# Side-chain changes in a minibinder against a bacterial cupin

The binder covers a largely hydrophobic stretch of strands on a bacterial cupin, bordered by loops and short helices that carry both polar and nonpolar side chains.

Target sequence: MDSPETLLAPMTGAEHRLVGGVQLDFVKAGDARVKRMIYPPGFKWSTHMKPIVGTDLCMHAHLGFLAKGRLHIVYADGITEDLIAPQVVAIEPGHDGWVVGEEPAVLIEFDFEKETLSRLGMDTFHHHRLLPKAE

The starting design, an 88-residue helical minibinder: SKLERMIKELEEIIKGQKQFIALLERILQYVIRLKKEQEAIGSPEAKEIAAEAKWIIKSLRIFIKVAKEWLKEFEEELKQLKEKLAAQ

Predicted complex (target, then binder):
């Protein structure tokens, strides 16, 4: 195990779940959640999460920090993203995705409702567009 | 060595986490400004946006707090790993 212990250890004060092979720690933050997800090598949303969730694609928006690993994202229109840690990421609803390589992917994210993201201009497809425009 | 590699990885994670916190703080200031602007407009639609912004501000403050607490844990682990390396 080549990762720092605190990156993978259970988050203090968090609820812990295992869903579709993903280790999910979360803490409520008002109406939103702070989440740490550990996606194992070989994880693919359409294989492991789709049977549980029941939608054709993942409909969650992800605003977060990819702390470890690599994720490949494919959107319904065929646009793709390769996300390589460490980096700030924004992943729009309507995607499939999977872990690339033999390392787990660790994503720390702020999870709030899709309409809120649109109202605040934070629903862009690219991480360099996470910042709201200044005046 | 394995210890040196872990130290380097953790330093990069800490740097990234700091950049993420800074981004969240800038987003917080944006939403605070948005809320004030909508309150000044005062239409029914603006009041709904301002109310939603109020909830988002609360959530962002908690998120920033949690992210900073986690950063301190990373920094403490880095300190301990460096002490272990120096003791070799």

Every structure here, and every gain, loss or tie, is a computed estimate rather than a measurement. Each mutant is made from the incumbent, the best binder so far, and compared with it.

## E52I

Problem: Is the E52I mutant predicted to be the better binder?

Solution: No, it is predicted worse. Neither this helix 2 mutant nor the start can be placed reliably on the target, so contacts offer no explanation.

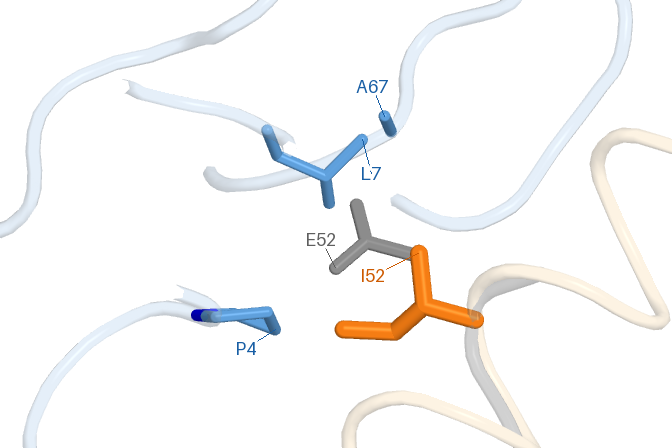
E52I near target P4, L7 and A67, with the old binder overlaid on the new pose (old side chain gray, new orange, target residues blue). Dashes in these pictures mark polar contacts in a single prediction; the description keeps to bonds found in a majority of the models.

## E9H and L10W

Problem: Do E9H and L10W weaken the modelled interaction?

Solution: Yes, they do. Helix 1 loses a negative charge and gains bulk, but the binding mode remains uncertain and neither change can be singled out.

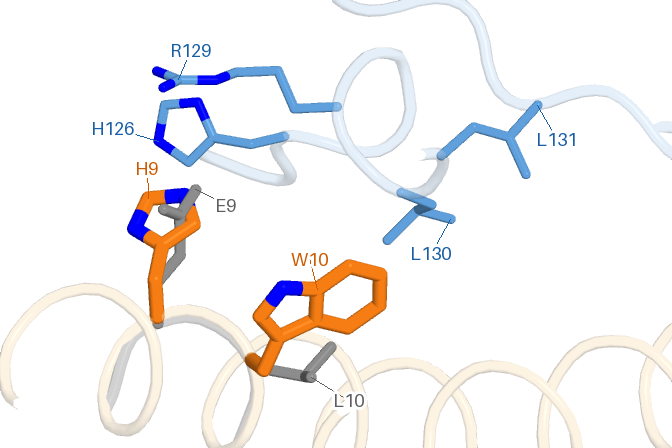
E9H and L10W near target H126, R129, L130 and L131, with the old binder overlaid on the new pose.

## E9D

Problem: Weaker or stronger: the binder with E9D?

Solution: Weaker, by prediction. Aspartate keeps the charge on a shorter side chain, but without a dependable pose the cause stays open.

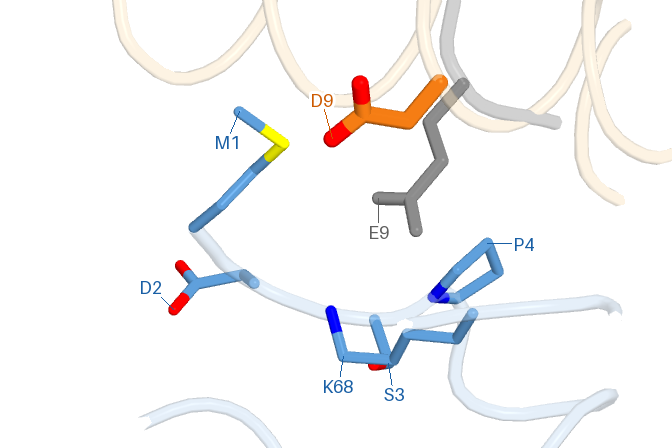
E9D with target D2, P4 and K68.

## W55R

Problem: How does W55R stack up against the incumbent on predicted binding?

Solution: Far ahead, and it becomes the incumbent. The binder now adopts a credible pose, with R55 on helix 2 just grazing target D31. A positive side chain plausibly suits that acidic loop better than tryptophan, though so faint a contact hardly explains so large a gain.

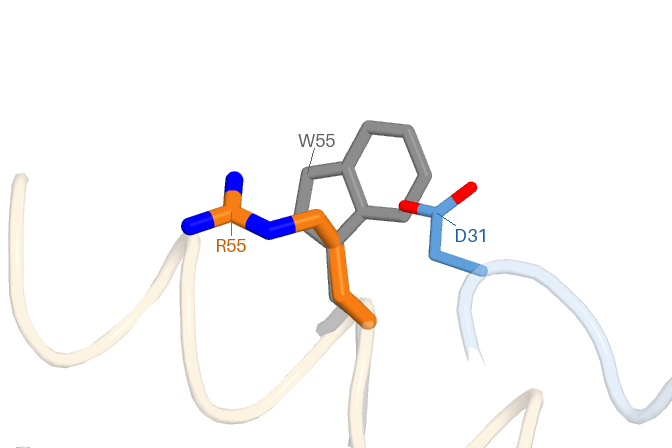
W55R with target D31.

## E73D

Problem: Is the E73D mutant predicted to bind better?

Solution: No, it is predicted comparable and is not kept. On helix 2, binder E73 brushes target T6 and T12, while D73 brushes only T6. Such light contact probably leaves little to lose.

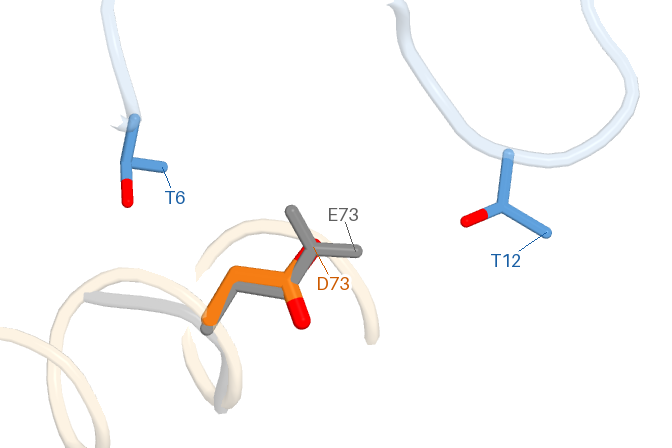
E73D with target T6 and T12.

## I13M

Problem: Does I13M weaken the computed interaction?

Solution: Yes, greatly. Binder I13, on helix 1, rests against target L7 and F65, whereas the mutant has no reliable placement. Branched isoleucine may fit this hydrophobic patch better than flexible methionine.

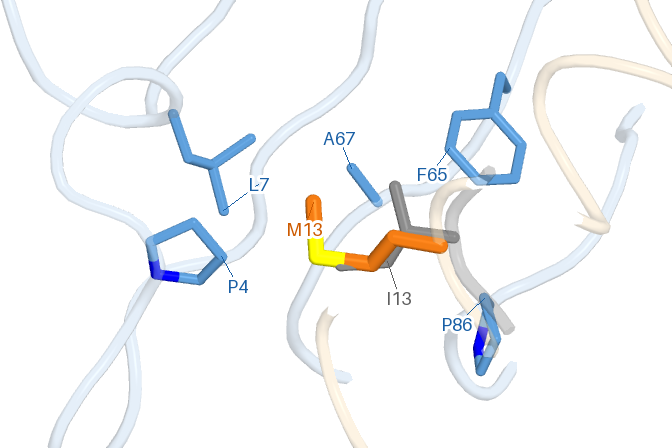
I13M with target P4, L7 and F65.

## E77N

Problem: Weaker or stronger: the binder with E77N?

Solution: Much weaker in the prediction. Binder E77, on helix 2, lies against target P4 and E5 and hydrogen-bonds to T6 and the backbone of E5 and T6. With asparagine the pose becomes uncertain. Glutamate probably caps the start of this target helix, a benefit that outweighs the like charge of nearby E5.

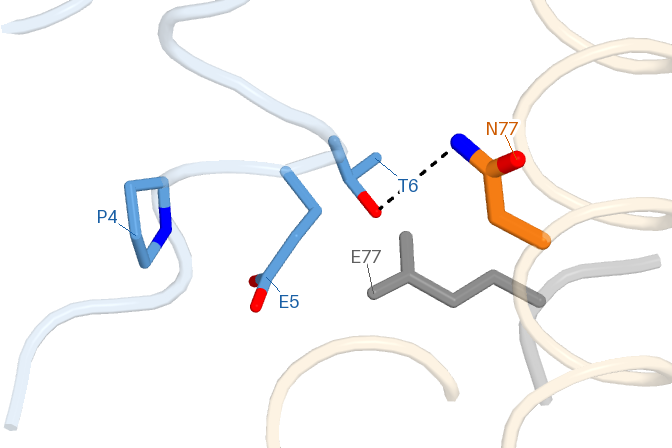
E77N with target P4, E5 and T6.

## E9L

Problem: How does E9L compare with the incumbent on predicted binding?

Solution: Far behind. Leucine keeps this helix 1 position against target P4 but gives up the salt bridge to target K68, a likely cause. Packing also shifts elsewhere: binder I13 trades target L7 for P4, and binder F63 leaves target I108. Since aspartate also fares worse in the starting design, both charge and reach may matter.

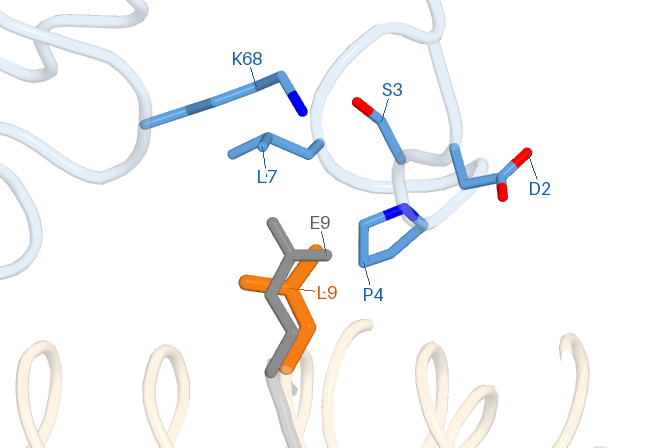
E9L with target P4 and K68.

## E9K and I62M

Problem: Is the mutant with E9K and I62M predicted to be the better binder?

Solution: No, it is predicted far worse, with no trustworthy pose. Lysine may repel target K68, the partner of binder E9, while methionine on helix 2 may disturb the packing of binder I62 against target A29. The two effects cannot be separated.

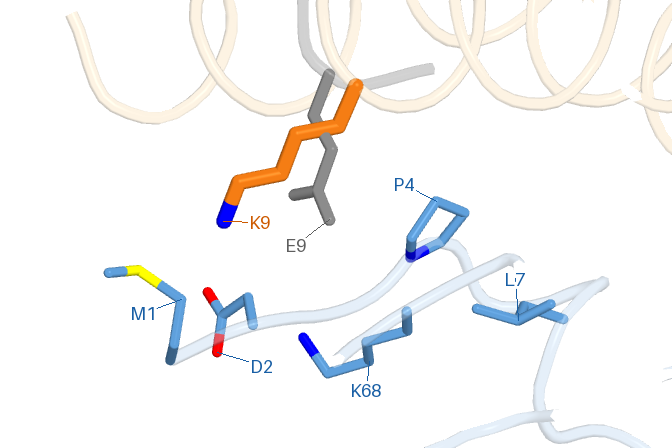
E9K with target D2, P4 and K68.

## R26W

Problem: Does R26W weaken the modelled interaction?

Solution: Yes, it does. Neither side chain at this helix 1 position touches the target consistently, so contacts do not account for the loss.

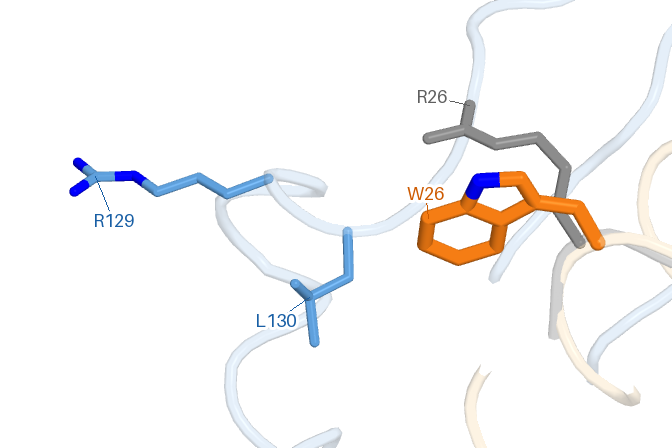
R26W with target R129 and L130.

## S59F

Problem: Weaker or stronger: the binder with S59F?

Solution: Far weaker, as computed. Binder S59, on helix 2, sits against target A29 and hydrogen-bonds to its backbone. The mutant lacks a settled pose. A phenyl ring cannot make that bond and is probably too large for the space.

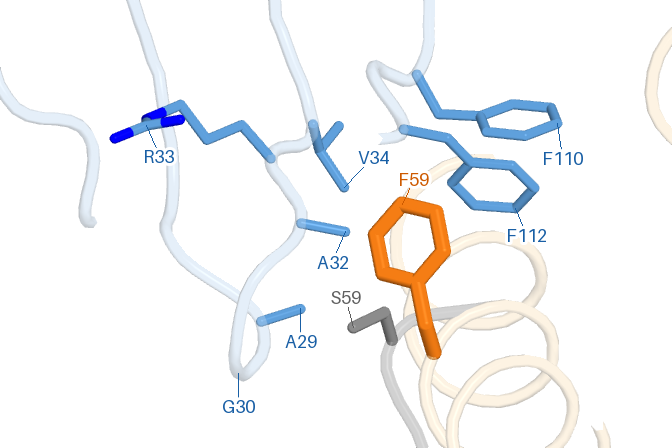
S59F with target A29, G30 and F112.

## Q17L

Problem: How does Q17L stack up against the incumbent on predicted binding?

Solution: Far ahead, and it is carried forward alongside W55R. Both side chains pack from helix 1 against target F65, but leucine presumably suits the aromatic surface better because it buries no polar amide. The gain comes even though binder E52 leaves target R119 and binder W70 leaves target L7.

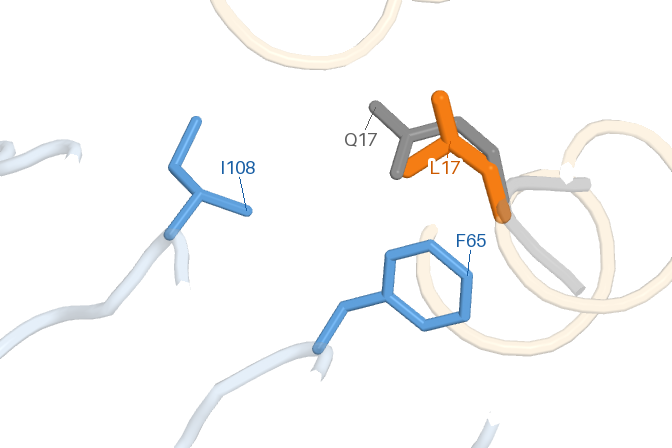
Q17L with target F65 and I108.

## L17W

Problem: Is the L17W mutant predicted to bind better?

Solution: No, it is predicted worse. Tryptophan keeps target F65 and reaches I108, and binder E12 and S59 gain contacts. However, binder I13 loses target L7 and F65, and binder E9 loses target P4. The large ring may displace useful neighbours.

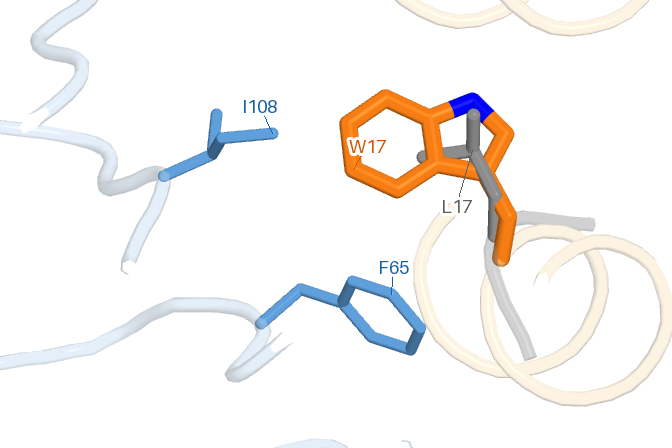
L17W with target F65 and I108.

## F63G and A67L

Problem: Do F63G and A67L weaken the interaction?

Solution: No, the predicted interaction tightens, and both helix 2 changes join the incumbent. Binder F63 packs against target V34, I108, E109 and F110, whereas glycine only skims A29, V34 and F110. Binder L67 reaches target V34, where alanine has no lasting contact. Binder F20 also gains target E109 and F110, though binder Y30 loses target L120 and G121. The pair may let the interface repack, and neither change earns the credit alone.

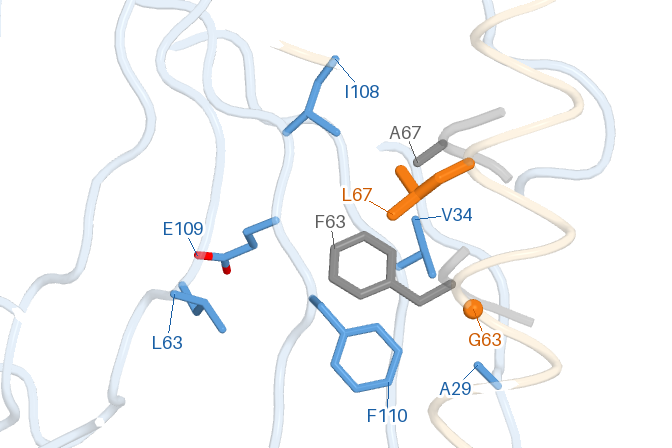
F63G and A67L with target V34, I108, E109 and F110.

## F20W

Problem: Weaker or stronger: the binder with F20W?

Solution: Weaker, by prediction. Binder F20, on helix 1, covers target L63, G64, F65, V88, E109 and F110. Tryptophan keeps these and adds I108, but binder I13 loses target P4. Phenylalanine may already fill the site.

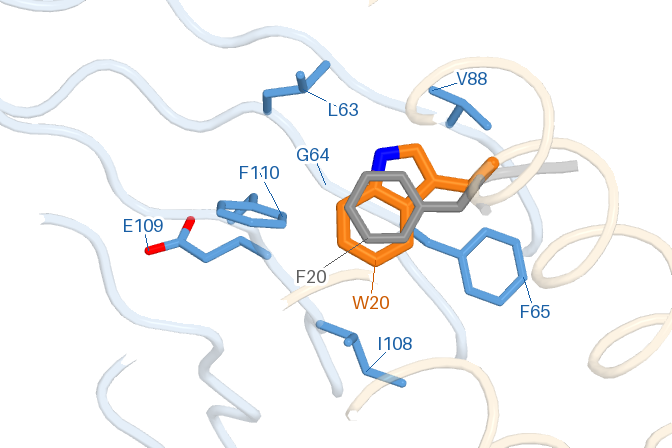
F20W with target L63, F65, I108 and F110.

## A53K and I56L

Problem: How do A53K and I56L together compare with the incumbent on predicted binding?

Solution: Roughly level, so the incumbent stays. On helix 2, A53K removes a glancing contact with target L120, and I56L keeps target F112 and L120 but drops T116. Binder I27 and L60 reach target L120 as binder L34 leaves it, so gains and losses may cancel.

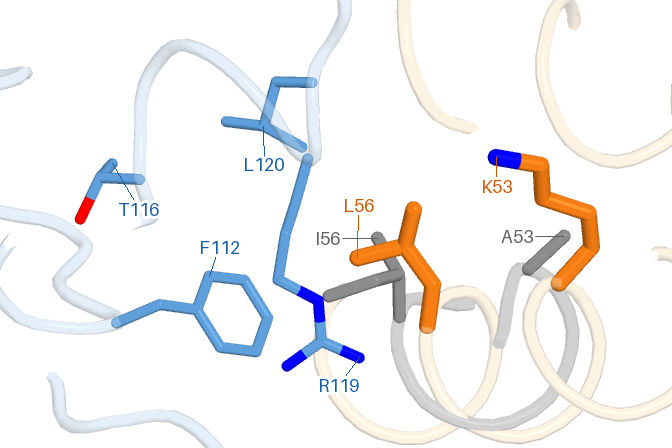
A53K and I56L with target F112, T116 and L120.

## E52H

Problem: Is the E52H mutant predicted to be the better binder?

Solution: No, it is predicted comparable and is set aside. Histidine keeps this helix 2 position against target L120 and moves its hydrogen bond and other packing from target T116 to R119, apparently an even trade.

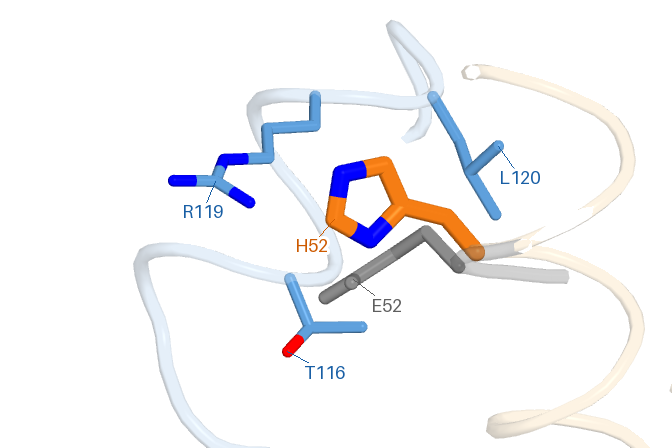
E52H with target T116, R119 and L120.

## F74E

Problem: Does F74E weaken the computed interaction?

Solution: Yes, it does. Binder F74, on helix 2, nestles against target T6, L7 and I108, while glutamate only grazes T6. Binder W70 also loses target V34 and its hydrogen bond to the T12 backbone. A charge probably suits this mostly nonpolar patch poorly.

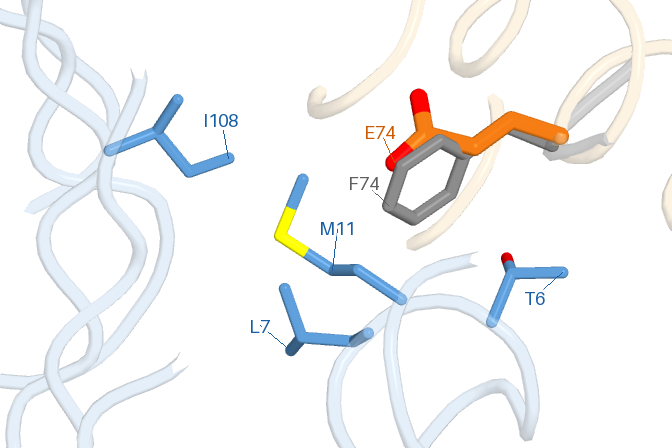
F74E with target T6, L7 and I108.

## What this target wants from a binder

The best design carries Q17L, W55R, F63G and A67L. It has a confidently modelled interface and is predicted to bind far better than the start.

Final sequence: SKLERMIKELEEIIKGLKQFIALLERILQYVIRLKKEQEAIGSPEAKEIAAEAKRIIKSLRIGIKVLKEWLKEFEEELKQLKEKLAAQ

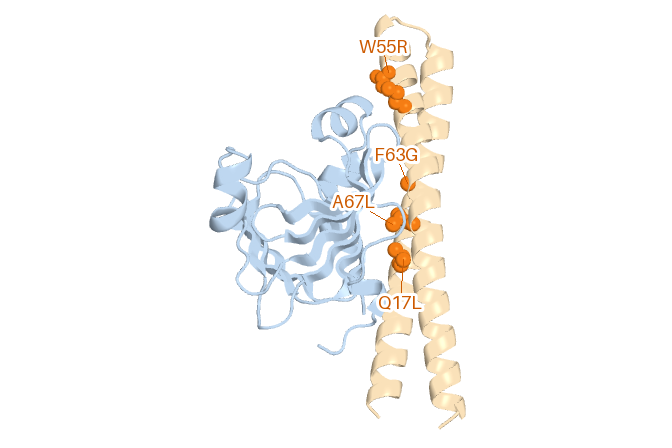
The final complex, with the target pale blue, the binder pale orange and side chains that differ from the start as orange spheres.

The predictions favor a hydrophobic centre with well-matched side-chain sizes. On binder helix 1, that means I13 against target P4 and L7, leucine at 17 against target F65, and F20 across the strands. On helix 2, they favor glycine at 63 paired with leucine at 67, and nonpolar F74 beside W70, both of which meet target I108.

Around this centre they favor specific polar partners. Binder E9 and R55 form salt bridges with target K68 and D31 respectively in the final model. Small binder S59 hydrogen-bonds to the target backbone at A29 and D31, and binder E77 does so at target E5 and T6.

Binder positions 52, 53, 56 and 73 tolerate some substitutions without predicted gain. The predictions argue against replacing binder E9 or E77, and against methionine at 13, tryptophan at 17, 20, 26 or 55, a bulky ring at 59 and a negative charge at 74.